A helical minibinder on the strands of a cupin domain

The binder covered a largely hydrophobic surface of beta strands on a cupin type-2 domain-containing protein from Kitasatospora. Leucine, valine, isoleucine and phenylalanine side chains filled the middle of this surface, and arginines lay at its margins.

Target sequence: MPGYRSIAPEAPQAAPDPAAPCALLTAAGSVGTGGAAAVGVIDAAPVLAAGFSAGPLDLTAVGRPGGTSLSLRRVDIAPGQSTGWHYHPGPMVVIVGSGTLTLTSAEGTVERPTGSAFVEAAGPGHVHNGHNTGSETVSLFTLSFMPPGVPMSFPVPAPDWALG

Starting binder, 72 residues: SKEAEKGMKQFAKLLEQNPGIIIVLYALLFENPEKVSKKERAAFFRVLRKAYEYVDDPDVKKQLQAVIDQEQ

A model of the two together, with the target as the first chain:
């Protein structure tokens, strides 16, 4: 048991936005008007669980001095809305809990239906935009593996390949 | 779909590399069940069952099975 780097309330304090309880304490936020920036929506989404790993996690992301901040969030995207163009500083697992996410990246546009999961890679080379083109709210549960003390998302202008 | 299958394979590989993710999902599903709707909970279990099909590591399969078996 003690060998697990738990997201549960193991308290390796010091890290910014650290061990919020694994207990899920808040309701999900929703993606509203076109005035809501993608970064603001994702960063402001309620944290459902959080943790900290002092050592490296074996992900395809580069290792981080100072550990990894883990958080689980719920992001709701209303019909017709999107996350906007952005990238993350660490990898993120996304589980689609309701609706269908239309996800556009350099590899093209794919639809991610309810009951699917995928991984968003880290870095400015992995710009993407999640859009709700349907009539149901899209709910996403995002498990993030981020450097401590930095924003979860970095907004960018639409990339050149998205304009074509 | 092929895109959904690709995503599930990526997720399954991540679970094998980072089995602590299973603990996080367990906490979401069972420690605060009121934070997830019944439909969303069902979607989570569909994801876990599908990931089980693609996970090769027997210890990770056992951990997944333990969570899946608690679906009620």
């Amino acid at each position: 048991m003690p060998g697990y780097r738990s997201i549960a309330p193991e308290a390796p304090q010091a890290a910014p936005d650290p061990a919020a309880p694994c207990a899920l304490l808040t309701a999900a936020g929703s993606v509203g008007t076109g005035g809501a920036a993608a970064v603001g929506v994702i960063d402001a989404a309620p944290v459902l669980a959080a943790g900290f790993s002092a050592g490296p996690l074996d992900l395809t992301a580069v290792g981080r001095p100072g550990g990894t901040s883990l958080s689980l969030r719920r992001v709701d995207i209303a019909p017709g809305q999107s996350t906007g163009w952005h990238y993350h500083p660490g990898p993120m697992v996304v589980i689609v809990g309701s609706g269908t996410l239309t996800l556009t990246s350099a590899e093209g546009t794919v639809e991610r239906p309810t009951g699917s999961a995928f991984v968003e890679a880290a870095g400015p080379g992995h710009v993407h935009n999640g859009h709700n083109t349907g009539s149901e709210t899209v709910s996403l549960f995002t498990l993030s593996f981020m450097p401590p003390g930095v924003p979860m998302s970095f907004p960018v202008p639409a990339p050149d390949w998205a304009l074509g | 779909s092929k895109e959904a299958e690709k995503g599930m394979k990526q997720f399954a590989k991540l679970l094998e590399q980072n089995p602590g993710i299973i603990i996080v999902l367990y906490a979401l599903l069972f420690e605060n069940p009121e934070k997830v709707s019944k439909k969303e909970r069902a979607a989570f279990f569909r994801v876990l069952r599908k990931a089980y099909e693609y996970v090769d590591d027997p210890d990770v399969k056992k951990q997944l099975q333990a969570v899946i078996d608690q679906e009620q």

All structures and effects on binding described here came from computational prediction, not from experiment.

At the start, the binder's first helix set Phe11 against target Val93 and Leu14 against target Leu59. Its second helix reached target Leu72, Phe141 and Leu143. Its third laid Phe44 on target Ile95 and Phe141, while Glu40 formed a salt bridge with target Arg74. Each mutant was compared with the reference, the best design up to that point.

For F11A/F44M, predicted affinity was far lower. Binder Phe11 had rested on target Val93, and Phe44 on target Ile95 and Phe141. The mutant could not be placed reliably, but exchanging two rings for a methyl group and a flexible chain probably left this hydrophobic patch poorly covered.

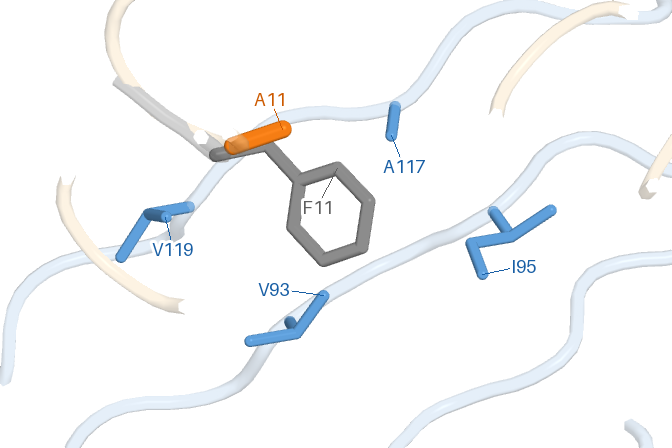
F11A overlaid on the reference pose near target Val93 and Ile95, with the old side chain gray, the new one orange and target residues blue. Dashes in these pictures mark polar contacts in a single prediction; the text goes by what most predictions agree on, which may be fewer bonds.

E31R/V36A was predicted to impair binding severely. Binder Glu31, in the second helix, had no lasting target contact, whereas Val36, in the following loop, touched target Phe141. No dependable complex emerged, and either the charge reversal or the smaller hydrophobic side chain could have been responsible.

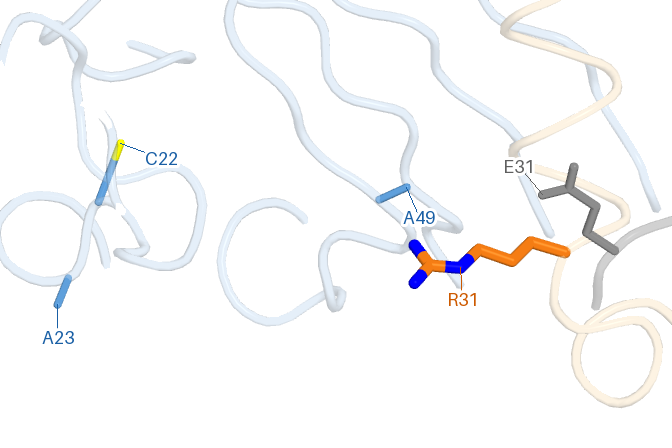
E31R with target Cys22, Ala23 and Ala49.

With L14I/V24L, predicted affinity was higher. Binder Ile14 kept the contact with target Leu59 and added Val93 and Val119, while the longer Leu24 moved from target Leu72 to Ala49 and Leu70. The pose shifted, bringing binder Phe11 onto target Ile95 and breaking a backbone hydrogen bond between binder Glu3 and target Arg112. Broader hydrophobic coverage plausibly outweighed that loss, and this mutant became the reference.

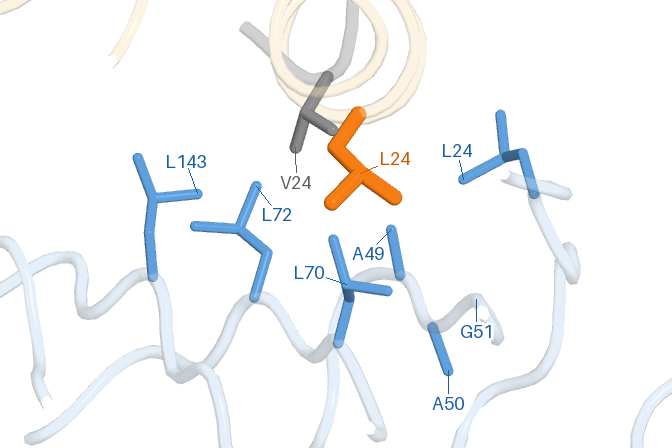
V24L with target Ala49, Leu70 and Leu72.

M8V/K39N left predicted affinity about the same. Binder Met8 had only grazed target Gly115 and Ala117, and valine still grazed Ala117. In a shifted pose, binder Asn39 merely brushed target Gly97, giving up the lysine's salt bridge to target Glu136. That ion pair appeared dispensable, but the swaps were not kept.

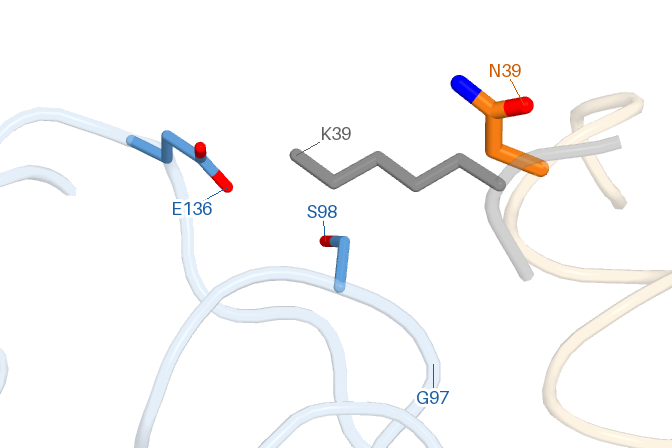
K39N with target Gly97, Ser98 and Glu136.

Predicted affinity was much lower for Q17N/L25Q. Binder Gln17 had lain against target Asp58, and Leu25 against target Leu143. The mutant's position was uncertain. Asparagine shortened the reach of the first helix, and glutamine may have put a polar amide among nonpolar side chains, where shedding water is costly.

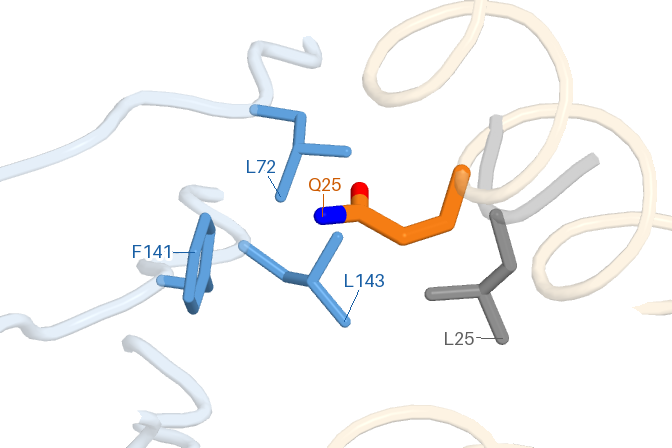
L25Q overlaid on the reference pose near target Leu72, Phe141 and Leu143.

Q10M/E40D was predicted to impair binding greatly. Binder Gln10 had only skimmed target Val119. Glu40, besides pairing with target Arg74, had hydrogen-bonded to target Ser139 and lain against Gly97 and Phe141, close to the like charge of Asp76. No trustworthy pose resulted. Aspartate kept the charge but, being one carbon shorter, may not have reached both polar partners.

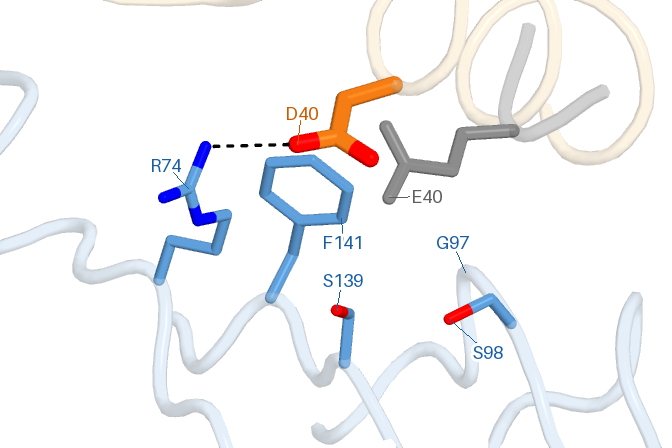
E40D with target Arg74, Ser139 and Phe141.

For F11R/E40L, predicted affinity was far lower, and the complex could not be modelled with confidence. Binder Phe11 had sat among target Val93, Ile95, Ala117 and Leu143, a poor setting for a charge. Leucine at binder position 40 could offer neither a salt bridge to target Arg74 nor a hydrogen bond to Ser139. Either mismatch might have sufficed.

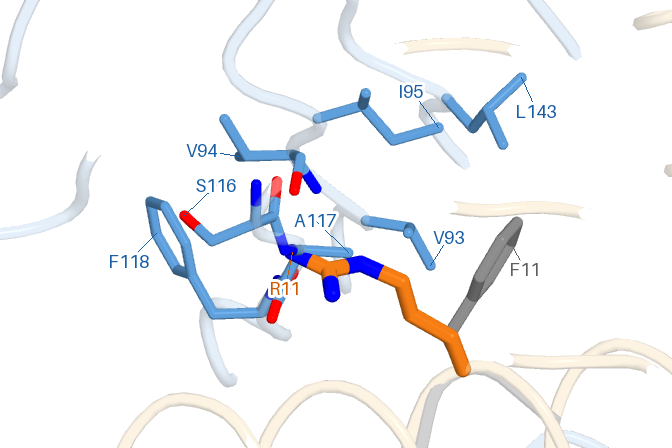
F11R overlaid on the reference pose near target Val93, Ile95, Ala117 and Leu143.

A4N/N18H was predicted to improve binding greatly. Binder Ala4 had made no steady contact, but asparagine, whose amide can both donate and accept, hydrogen-bonded to target Arg112 and the backbone of Glu111. In the binder's first loop, His18 stayed against target Leu57 but lacked the old hydrogen bond to the Asp58 backbone. As the pose shifted, binder Glu3 regained its backbone bond to target Arg112, while binder Phe11 left target Ile95 and binder Gln17 left target Asp58. Firmer anchoring of the first helix may have contributed, although the swaps were not separated. Both entered the reference.

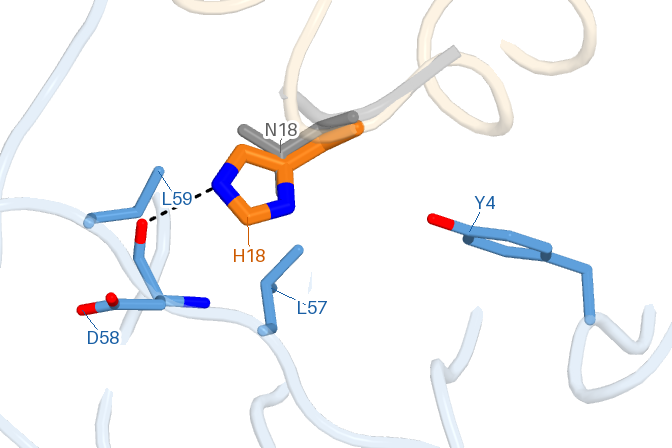
N18H with target Tyr4, Leu57, Asp58 and Leu59.

With E3Y/L28S, predicted affinity was much lower. Binder Glu3 had touched target Val110 and made the backbone bond to Arg112, whereas tyrosine only brushed target Ala117. Binder Ser28 retained target Leu48 and Leu72 but lost Phe141. The pose moved, and binder Asn4 also let go of target Arg112, though binder Phe11 regained target Ile95. Both the loosened helix tip and a hydroxyl among leucines were plausible costs.

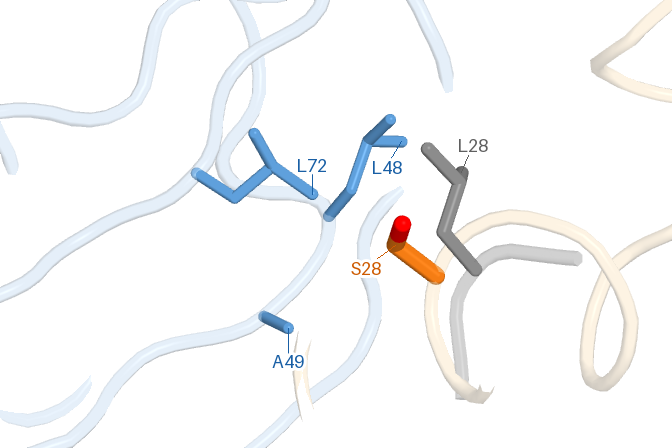
L28S near target Leu48, Ala49 and Leu72, with the old binder overlaid on the new pose.

E40W/F44Y was predicted to impair binding heavily and gave no reliable pose. In the binder's third helix, tryptophan replaced the carboxylate facing target Arg74 with a bulky neutral ring. Tyrosine added a hydroxyl to the ring that had met target Ile95 and Phe141. Crowding or unpaired polar groups could have explained the result.

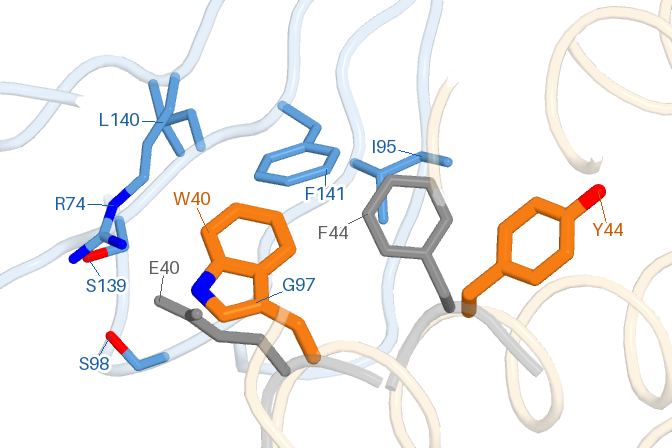
E40W/F44Y with target Arg74, Ile95, Ser139 and Phe141.

Predicted affinity for A27V/A43E was far lower, with the binding geometry unresolved. Binder Ala27 had no persistent target contact, but Ala43 had lain directly against target Gly97. A glycine lets a helix approach the backbone closely, so glutamate may have lacked room there. Valine, a poorer helix former than alanine, could also have contributed.

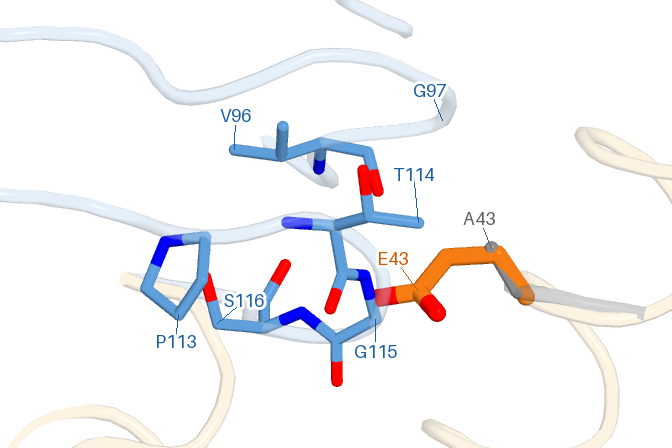
A43E overlaid on the reference pose near target Val96, Gly97 and Pro113.

M8A/H18N was predicted to impair binding sharply. Binder Ala8 scarcely reached target Ala117, on which methionine had rested. Binder Asn18 only skimmed target Leu57, Asp58 and Leu59, where histidine had sat firmly on Leu57. Binder Leu28 lost target Phe141, and renewed contacts from binder Phe11 and Gln17 did not compensate. Since valine had been tolerated at position 8, the result hinted that His18 mattered, though alanine may simply have been too small.

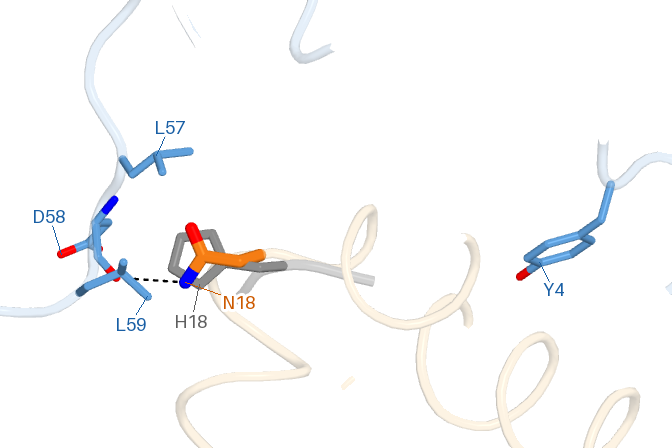
H18N with target Tyr4, Leu57, Asp58 and Leu59.

For H18M/E40K, predicted affinity was far lower, and no credible complex was obtained. Methionine removed the binder's ring beside target Leu57. Lysine put a positive charge opposite target Arg74, probably turning attraction into repulsion despite the nearby target Asp76.

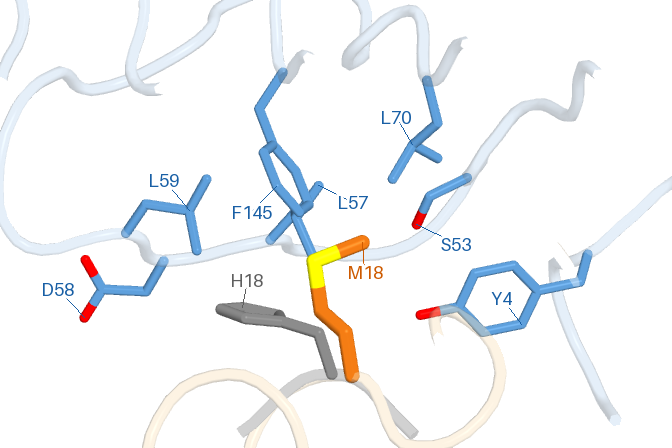
H18M overlaid on the reference pose near target Tyr4, Leu57 and Leu59.

L28V/K39V made no appreciable difference to predicted affinity. In a shifted pose, binder Val28 held target Leu48 and Leu72 but not Phe141, and Val39 only grazed target Gly97 and Ser98, where lysine had leaned on Ser98. Valine thus kept the same partners as Ser28 had, suggesting that the earlier decline arose from serine's polarity or from E3Y, and not just from losing Phe141. The reference was unchanged.

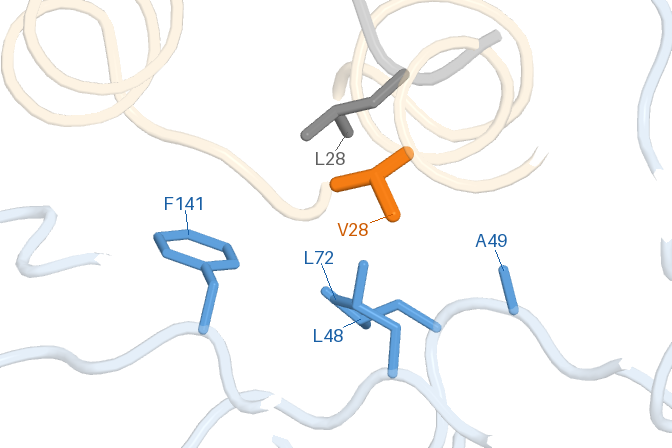
L28V with target Leu48, Leu72 and Phe141.

N4Q/E40D was predicted to impair binding severely, leaving the pose in doubt. Glutamine lengthened the binder side chain that had bonded to target Glu111 and Arg112, while aspartate shortened the one serving target Arg74 and Ser139. E40D had now fared badly alongside different swaps, which pointed to the importance of glutamate's length without proving it.

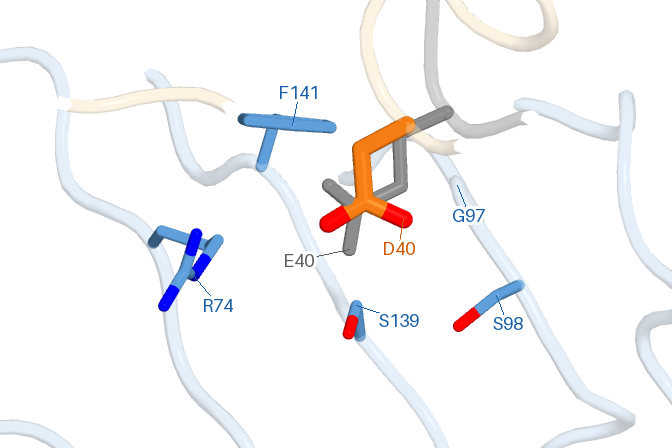
E40D with target Arg74, Gly97 and Ser139.

I21T/L25F was predicted to improve binding. In the binder's second helix, Thr21, branched like isoleucine, preserved the contacts with target Leu143 and Phe145. Binder Leu25 had by then only grazed target Leu72, whereas phenylalanine spanned Leu72, Ile95 and Leu143. Binder Met8 also gained target Ser116. The larger ring plausibly filled spare hydrophobic space, and the pair was carried into the reference.

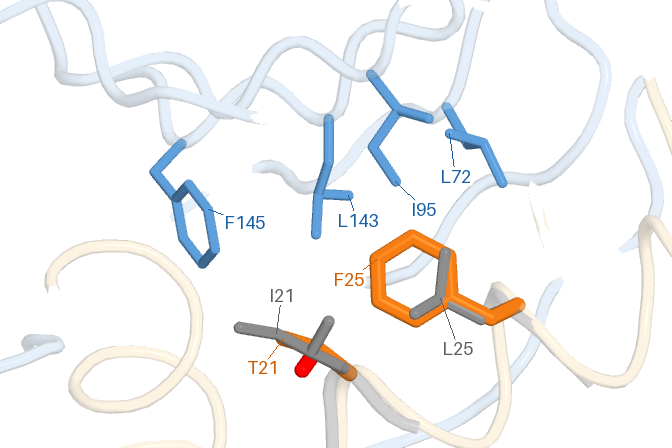
I21T/L25F with target Leu72, Ile95, Leu143 and Phe145.

With F11W/G20W, predicted affinity was much lower. Binder Trp11 met target Val93 and Ala117, just as phenylalanine had. Binder Gly20 had lain lightly near target Met1 and Tyr4, and tryptophan reached Tyr4, Cys22, Leu57, Leu70 and Phe145. However, binder Ile14 lost target Phe145, and binder Leu24 traded target Ala50 and Leu70 for Leu143. The added bulk may have displaced better-fitting neighbours.

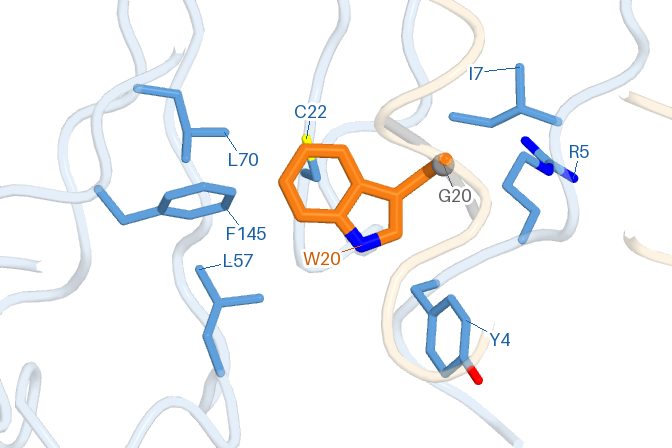
G20W near target Tyr4, Cys22, Leu57, Leu70 and Phe145, with the old binder overlaid on the new pose.

Predicted affinity was far lower for E3L/Q10L. Binder Leu10 touched target Val119 as glutamine had, but Leu3 gave up target Val110 and the backbone bond to Arg112, and only brushed Glu107. Binder His18 gained target Ser53 and Thr68, yet binder Met8, Phe11 and Ile14 lost target Ser116, Ala117 and Val93, respectively. The first helix seemed less well seated, perhaps because an acidic residue near Arg112 had helped to position it.

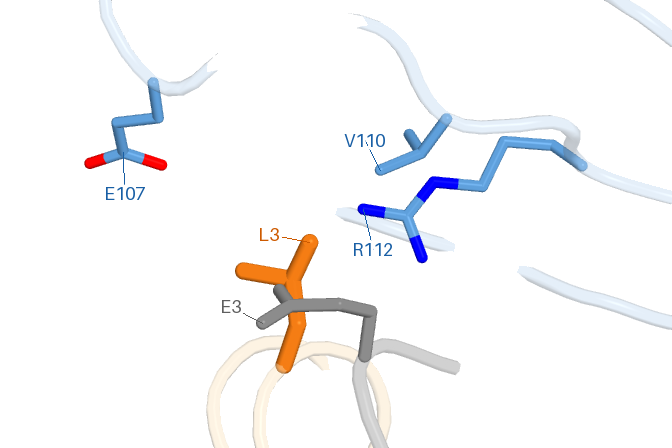
E3L with target Glu107, Val110 and Arg112.

The best design overall combined L14I/V24L, A4N/N18H and I21T/L25F. Its interface was modelled with confidence, and its predicted affinity was far higher than that of the starting binder.

Final binder: SKENEKGMKQFAKILEQHPGTIILFYALLFENPEKVSKKERAAFFRVLRKAYEYVDDPDVKKQLQAVIDQEQ

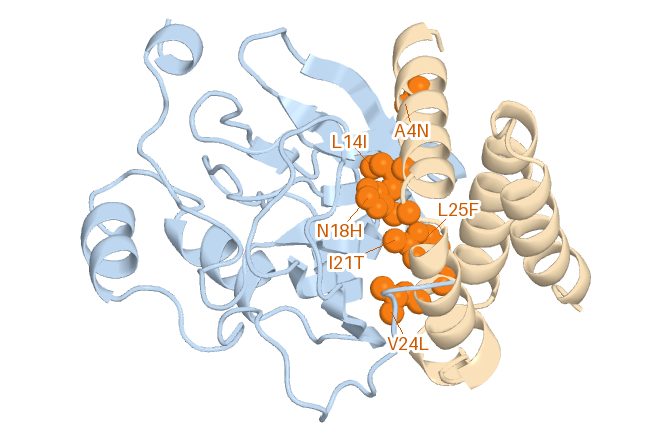
The final complex, with the target pale blue, the binder pale orange and side chains that differ from the start as orange spheres.

Because swaps came in pairs, preferences at single positions remained inferences. The predictions favored a well-fitted hydrophobic centre, with binder Phe11 and Ile14 on target Val93, Leu24 on target Ala49 and Leu70, Phe25 across target Leu72, Ile95 and Leu143, and Phe44 on target Ile95 and Phe141. They also favored a small residue at binder position 43 against target Gly97, valine at 36, and leucine or valine at 28. Threonine served at binder position 21, and position 39 tolerated varied side chains.

At the margins, the predictions favored binder Glu3 and Asn4 beside target Arg112, His18 against target Leu57, and a full-length glutamate at 40 linking target Arg74 and Ser139. They disfavored pairs that replaced Glu3 or Glu40, put charged or polar groups at binder positions 11, 25, 28 or 43, stripped the central aromatic rings, or added tryptophan bulk at the expense of established contacts.